# A minibinder against the nucleoid-associated protein DRP44_00680

The target is the nucleoid-associated protein DRP44_00680 from a candidate division TA06 bacterium.

Target sequence: MFDDIFKKAKEFKEKLDKMQQELENETFETIVGGGLIKIISNGKGDILSIDIDESLLSPDKKELLSGLIISGLQSSQEKVKHITEEKMKDLQINLPGFPFGYEHN

Starting binder: SLERAVFEALGFAAAVFQGRPEAMPPLREAVREAIREIGRAAGEDPEEAARAASERMRDMTPDQLLDYLIDELEELRRRSS

A model of the two together, with the target as the first chain:
């Protein structure tokens, strides 16, 4: 009864915590502008570093710099989505027949 | 039912952790409903329990919401054993 509900919820949270720890330690690089911008991110979507080539550090490059950073952050976000989706498959398997998220009909 | 509300909260939390922040409002609603049911099971006023929970949850992250729910379930289990 309440014991079963509690145990299932606690088990799910423990698996979620472990997954979040794994995502935090899973780093990746996103490169845009032919190498002029390199962004290091982790699986949780944290931005850990941005390396900007010196050729972009002048006033006449302001708009190019901004555009490349935006492009790099967008690309990094798509990679985070992909990584997160793969990790969450195992977690969702442990709740068979139960709706999750807004995609349940 | 308590079971349904709890499992809905788990499912919406999974969606938030998949990078779907639009699942945050239904996550809060599912947790609020679960707290209402816990209050009912504990012999408390369920609507007051839900109202207090809504205020407490205002600034919680998804992780904190799940910890809160699990702590409340643990307390209910302890009282019922």
């Amino acid at each position: 009864m309440f014991d079963d509900i509690f145990k299932k919820a606690k088990e799910f949270k423990e698996k979620l915590d472990k997954m979040q720890q794994e995502l935090e330690n899973e780093t990746f690089e996103t490169i845009v502008g032919g190498g002029l911008i390199k962004i290091i991110s982790n699986g949780k979507g944290d931005i850990l570093s941005i390396d900007i080539d010196e050729s972009l550090l002048s006033p006449d490059k302001k708009e190019l710099l901004s555009g490349l950073i935006i492009s790099g952050l967008q690309s990094s976000q798509e990679k985070v989505k992909h990584i997160t989706e793969e990790k969450m498959k195992d977690l969702q398997i442990n709740l068979p027949g139960f709706p999750f998220g807004y995609e349940h009909n | 039912s308590l079971e349904r509300a709890v499992f809905e909260a788990l499912g919406f939390a999974a969606a938030v952790f998949q990078g779907r922040p639009e699942a945050m409002p239904p996550l809060r609603e599912a947790v609020r409903e679960a707290i209402r049911e816990i209050g009912r099971a504990a012999g408390e006023d369920p609507e007051e329990a839900a109202r207090a929970a809504s205020e407490r949850m205002r600034d919680m992250t998804p992780d904190q919401l799940l910890d809160y729910l699990i702590d409340e379930l643990e307390e209910l289990r302890r009282r019922s054993s």

All structures and effects on binding described here are computer predictions, not laboratory measurements.

## Around the target's N-terminus

Incorporating L2F, R20N, A41I and D67G into the starting binder is predicted to reduce affinity. The enlarged side chains at binder positions 2 and 41 reach only the target residues they already touched. In the binder's loop, N20 loses arginine's contact with target Y102, and in helix 4, G67 gives up a salt bridge to target K13. These losses may explain the result, though no substitution is isolated. The start remains the running best.

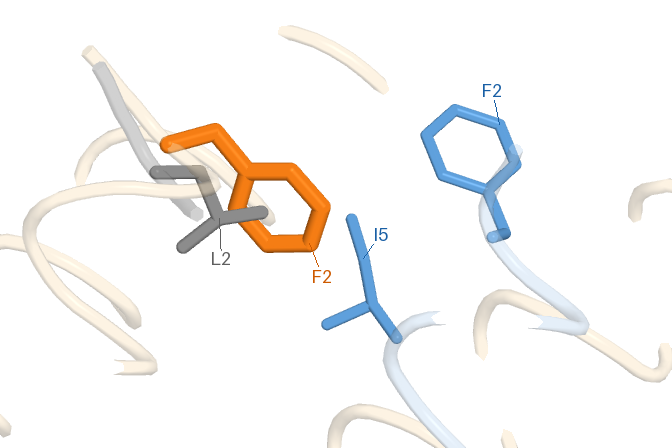
L2F beside target F2 and I5, with the old side chain gray, the new one orange and target residues blue. Dashes in these pictures mark polar contacts in a single prediction; only those that persist from model to model count as bonds in the text.

With L73I in helix 4, the modelled interaction is essentially undisturbed. Isoleucine rests against target I5 and F6 just as leucine does, suggesting that either shape suits this hydrophobic patch. Leucine stays.

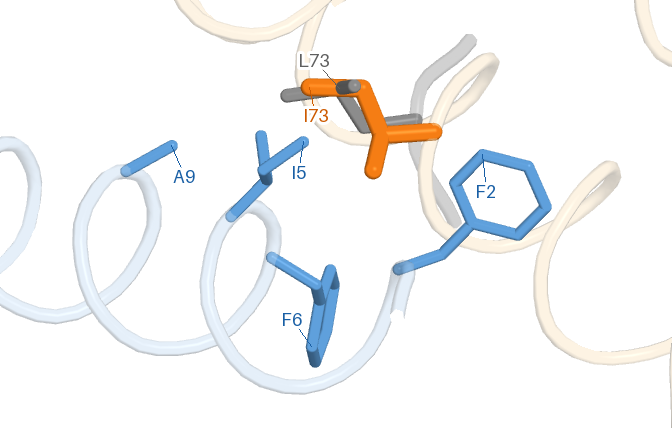
L73I with target F2, I5, F6 and A9.

For R4H in helix 1, predicted binding persists about unchanged. Neither side chain touches the target consistently, which probably explains the indifference, and the substitution is dropped.

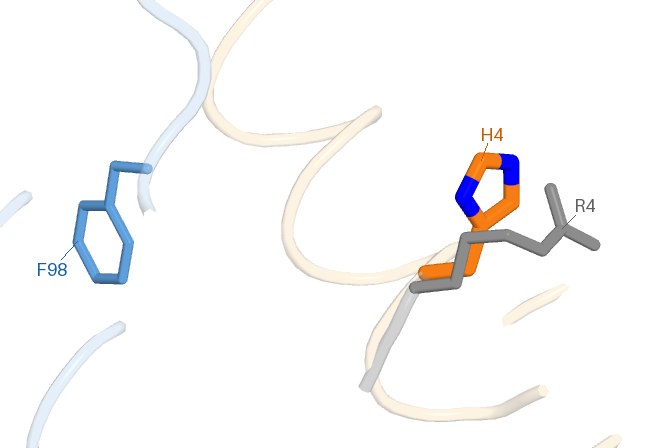
R4H with target F98.

## The middle of the interface

L10I, A14W, L66D and I70Y, when placed in the running best, shift predicted binding very unfavorably, and the model cannot place this rejected variant reliably. Beforehand, binder L10 lies against target A9, F12 and L95, while binder I70 meets target F6, A9 and K13. Extra bulk at positions 14 and 70, or a charge replacing L66, could disrupt this largely hydrophobic face, but the cause is unresolved.

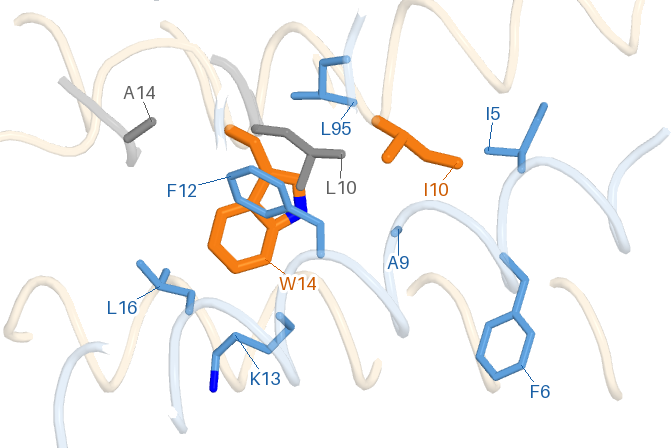
A14W and L10I laid onto the earlier design's pose, near target A9, F12, L16 and L95.

Relative to the running best, A14R, E22Y, L66Q and R77N make the predicted interaction far weaker. Again no dependable arrangement emerges, and the variant is discarded. It removes binder R77's salt bridge to target D3 and binder L66's hydrophobic contact with target K13. Like the previous variant, it enlarges A14 and makes position 66 polar, which casts suspicion on both changes without proving either harmful.

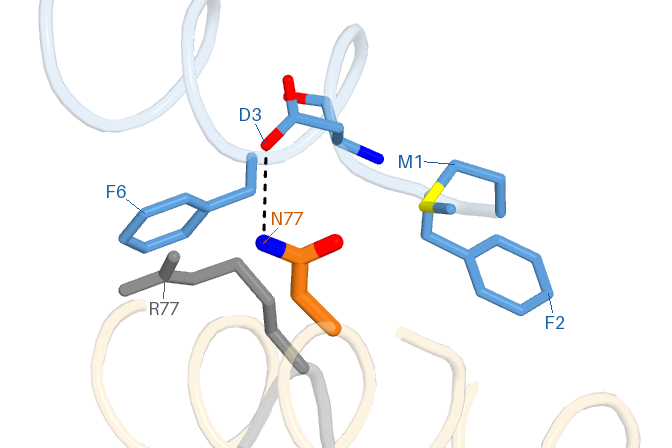
R77N with target M1, F2, D3 and F6.

## Along helix 1

Incorporating Q18L is predicted to boost affinity. The binder's glutamine touches target T84 and M88 and forms a hydrogen bond with target Q92. Leucine forfeits that bond, keeps the other contacts and adds target M19 and K87. Methionine and the carbon stem of lysine are good partners for leucine, so broader nonpolar packing appears to outweigh the lost bond. This variant becomes the running best.

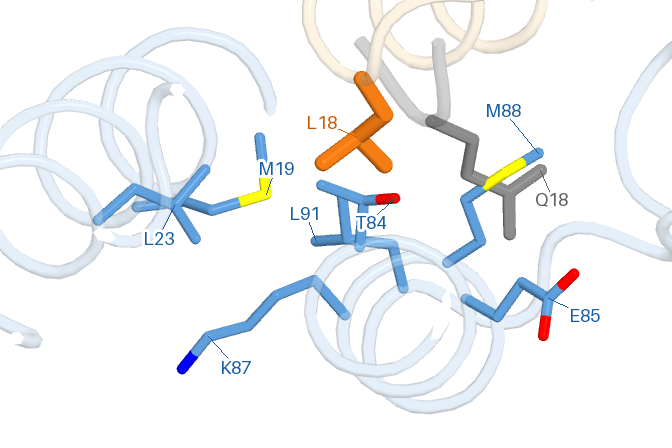
Q18L among target M19, T84, K87 and M88.

Due to V6W, the modelled interaction is severely undermined. The binder's valine sits against target I5, whereas the tryptophan variant finds no reliable placement. The large ring system probably does not fit between the two proteins here, and valine is retained.

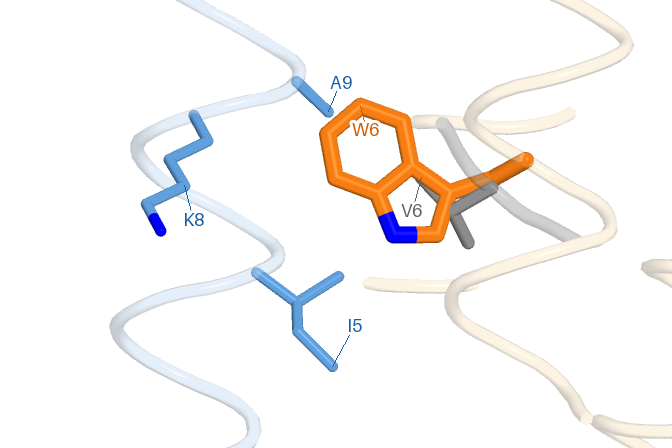
V6W with target I5, K8 and A9.

For A15F, predicted binding stays level with the running best. The binder's alanine only grazes target M88, while phenylalanine settles against target M88, F98 and Y102. The contacts do not explain why this brings no gain, and the substitution is not kept.

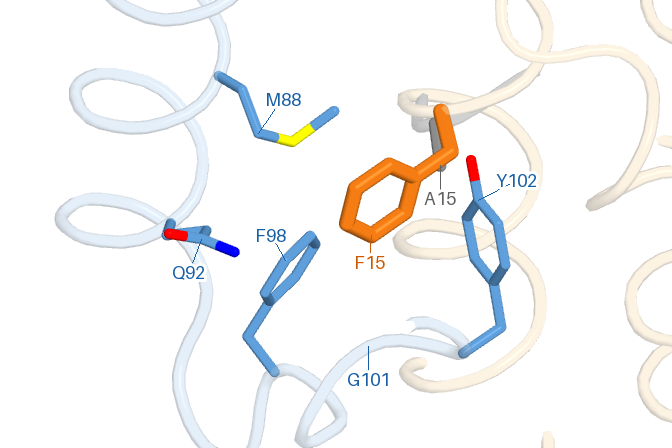
A15F with target M88, F98 and Y102.

A14H, F17Y, A41S and L76V together shift predicted binding unfavorably. Binder A14 in the running best nestles against target F12 and L16. Histidine instead meets target M88 and Q92, hydrogen bonding to the M88 backbone, and binder Y17 also adds contact with target M88. Meanwhile, binder S41 and S80 lose their packing against target F2, and binder L18 loses target M19. The new contacts may not repay the lost hydrophobic ones, although no single substitution can be blamed. All four are dropped.

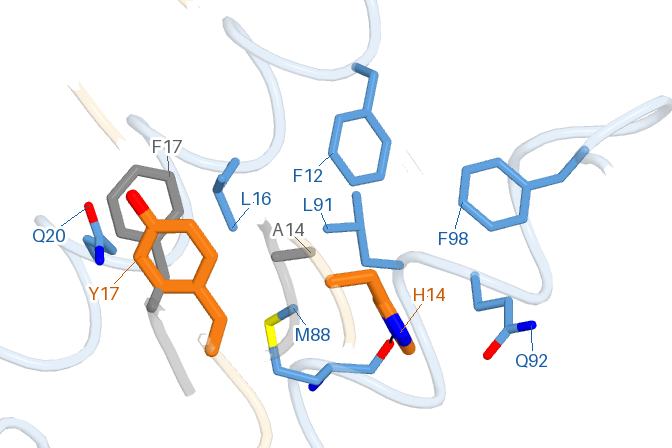
A14H and F17Y with target F12, L16, Q20, M88 and Q92.

Relative to the running best, E8V makes the predicted interaction neither stronger nor weaker. The binder's glutamate merely brushes target P99, and valine finds no lasting partner. The position seems peripheral, and glutamate stays.

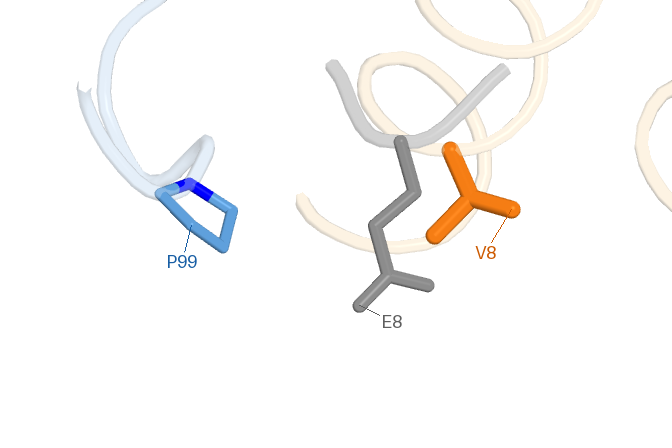
E8V with target P99.

## The faces of helices 1 and 4

Incorporating L2V, E3D, L66M and R77D is not expected to alter affinity appreciably. Binder V2 keeps target F2 but loses target I5, and binder M66 preserves the contact with target K13. Binder D3 no longer crowds its charge against target D4. Binder D77 trades the salt bridge with target D3 for a backbone hydrogen bond and a like-charge encounter. Gains and losses may cancel, and none of these substitutions is carried forward.

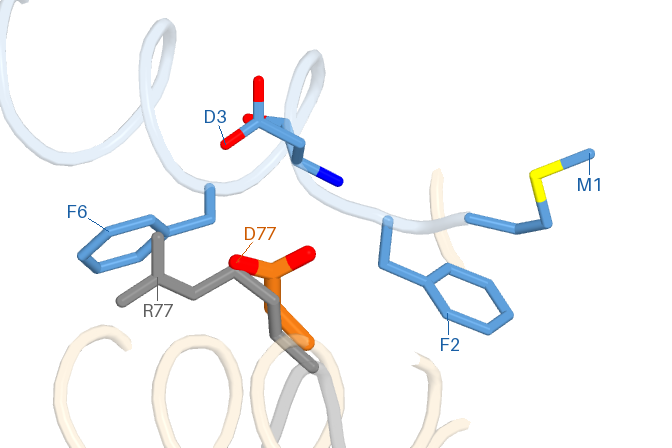
R77D with target M1, F2, D3 and F6.

With A15I, the modelled interaction is largely undisturbed. Isoleucine reaches target M88 and Y102, and binder F12 and E22 also pick up target Y102. As with phenylalanine, added contact brings no evident benefit, so alanine remains.

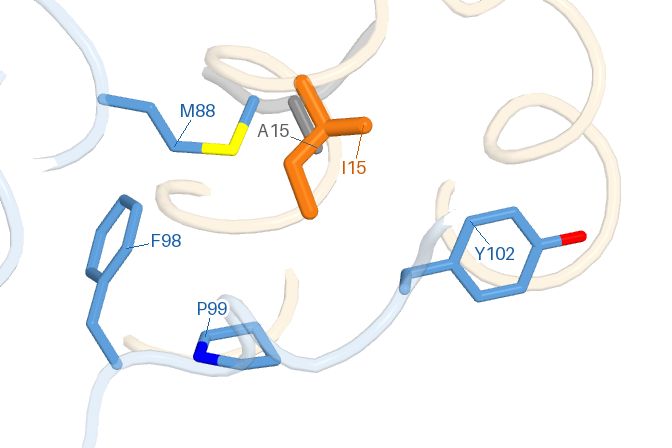
A15I with target M88, F98, P99 and Y102.

For R77M, predicted binding holds steady relative to the running best. Methionine still lies against target D3 and F6 but cannot form the salt bridge. That charge pair therefore appears dispensable, consistent with the variant containing R77D. Arginine stays.

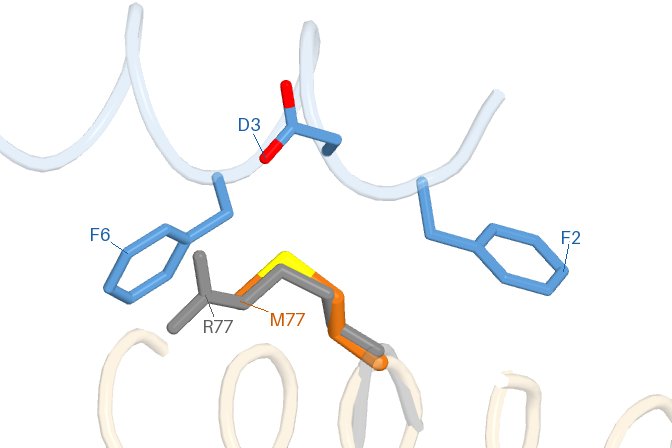
R77M with target F2, D3 and F6.

## The target's K8, F12 and C-terminal loop

F7D, F17V, A23H and E74H, when placed in the running best, shift predicted binding favorably. In helix 1, phenylalanine at position 7 only leans on target K8, whereas aspartate forms a salt bridge with it and touches target P99. Binder E3 also pairs with target K8 and no longer sits close to target D4. Binder V17 keeps target L16 and Q20, binder H74 keeps target F6, and binder H23, in the loop, makes no consistent contact. Better charge matching is a plausible cause, but the credit belongs to the group, which is carried forward whole.

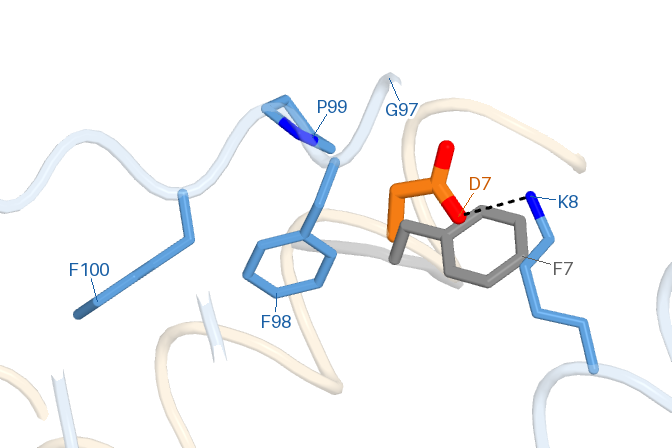
F7D with target K8, F98, P99 and F100.

Relative to this new running best, A15L makes the predicted interaction stronger. Where alanine hardly reaches target M88, leucine packs against it and against F98 and F100 in the target's loop. Binder F12 gains target F98, and binder D7 and L10 gain target L95, although a few contacts, including binder E3's salt bridge, disappear.

Hydrophobicity alone cannot be the reason, since phenylalanine and isoleucine brought no gain here. Leucine's shape may fit this cluster better, but those two were tried in an earlier background, which could also matter. A15L joins the running best.

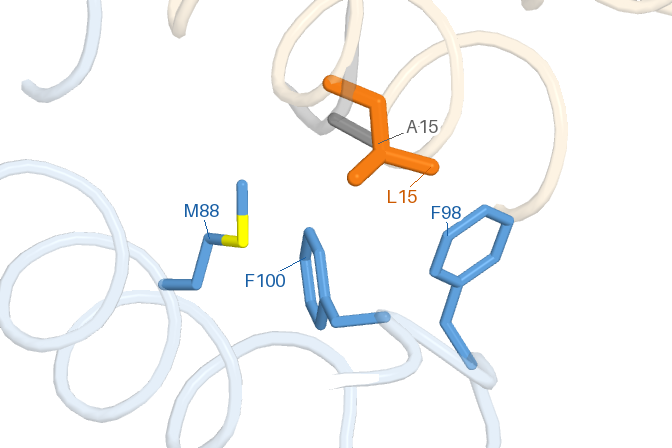
A15L with target M88, F98 and F100.

Incorporating L10Q is predicted to reduce affinity. The binder's leucine contacts target A9, F12 and L95, but glutamine keeps only F12, and binder A14 loses target L16 and F100. A polar amide probably suits this nonpolar site poorly, so leucine is retained.

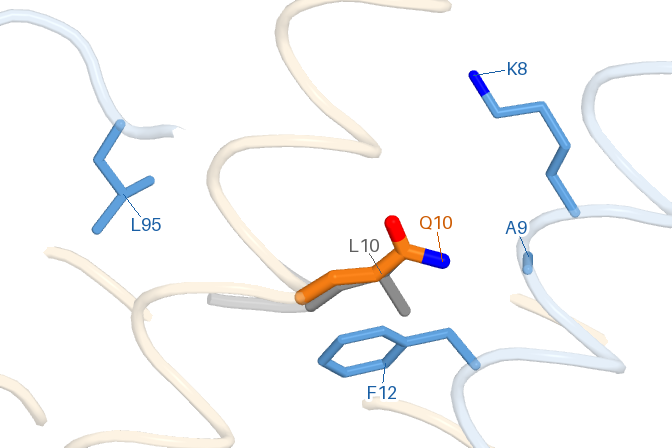
L10Q with target K8, A9, F12 and L95.

## What the target wants from a binder

The best design overall carries F7D, A15L, F17V, Q18L, A23H and E74H. Its interface is modelled confidently, and its predicted binding is far better than that of the start.

Final binder: SLERAVDEALGFAALVVLGRPEHMPPLREAVREAIREIGRAAGEDPEEAARAASERMRDMTPDQLLDYLIDELHELRRRSS

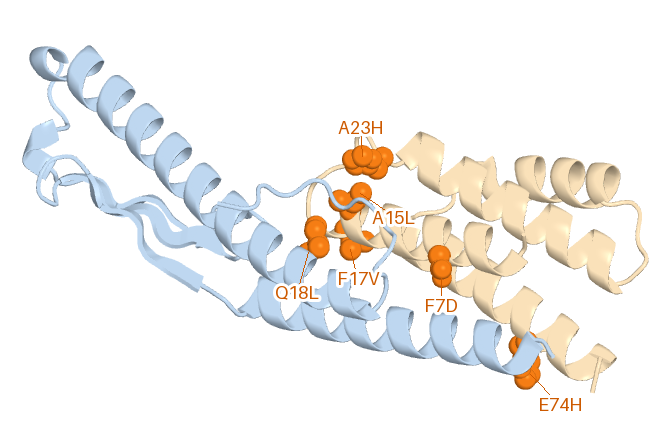
The final complex, with the target pale blue, the binder pale orange and side chains that differ from the start as orange spheres.

The predictions favor a mostly hydrophobic face built from binder helices 1 and 4. The best-supported choices are leucine at position 10 against target A9, F12 and L95, leucine at 15 against target M88, F98 and F100, and leucine at 18 against target T84, K87 and M88. Binder L2, V6, A41, I70, L73 and L76 cover the target's F2, I5 and F6, with isoleucine serving equally at 73.

Around this face, the favored design pairs binder D7 with target K8 and binder D67 with target K13, though neither salt bridge is tested alone. Position 77 does without its positive charge, and positions 4 and 8 tolerate the substitutions tried.

The predictions argue against tryptophan at binder position 6 and glutamine at 10. More tentatively, because the evidence comes from combined substitutions, they favor keeping position 14 small and position 66 hydrophobic.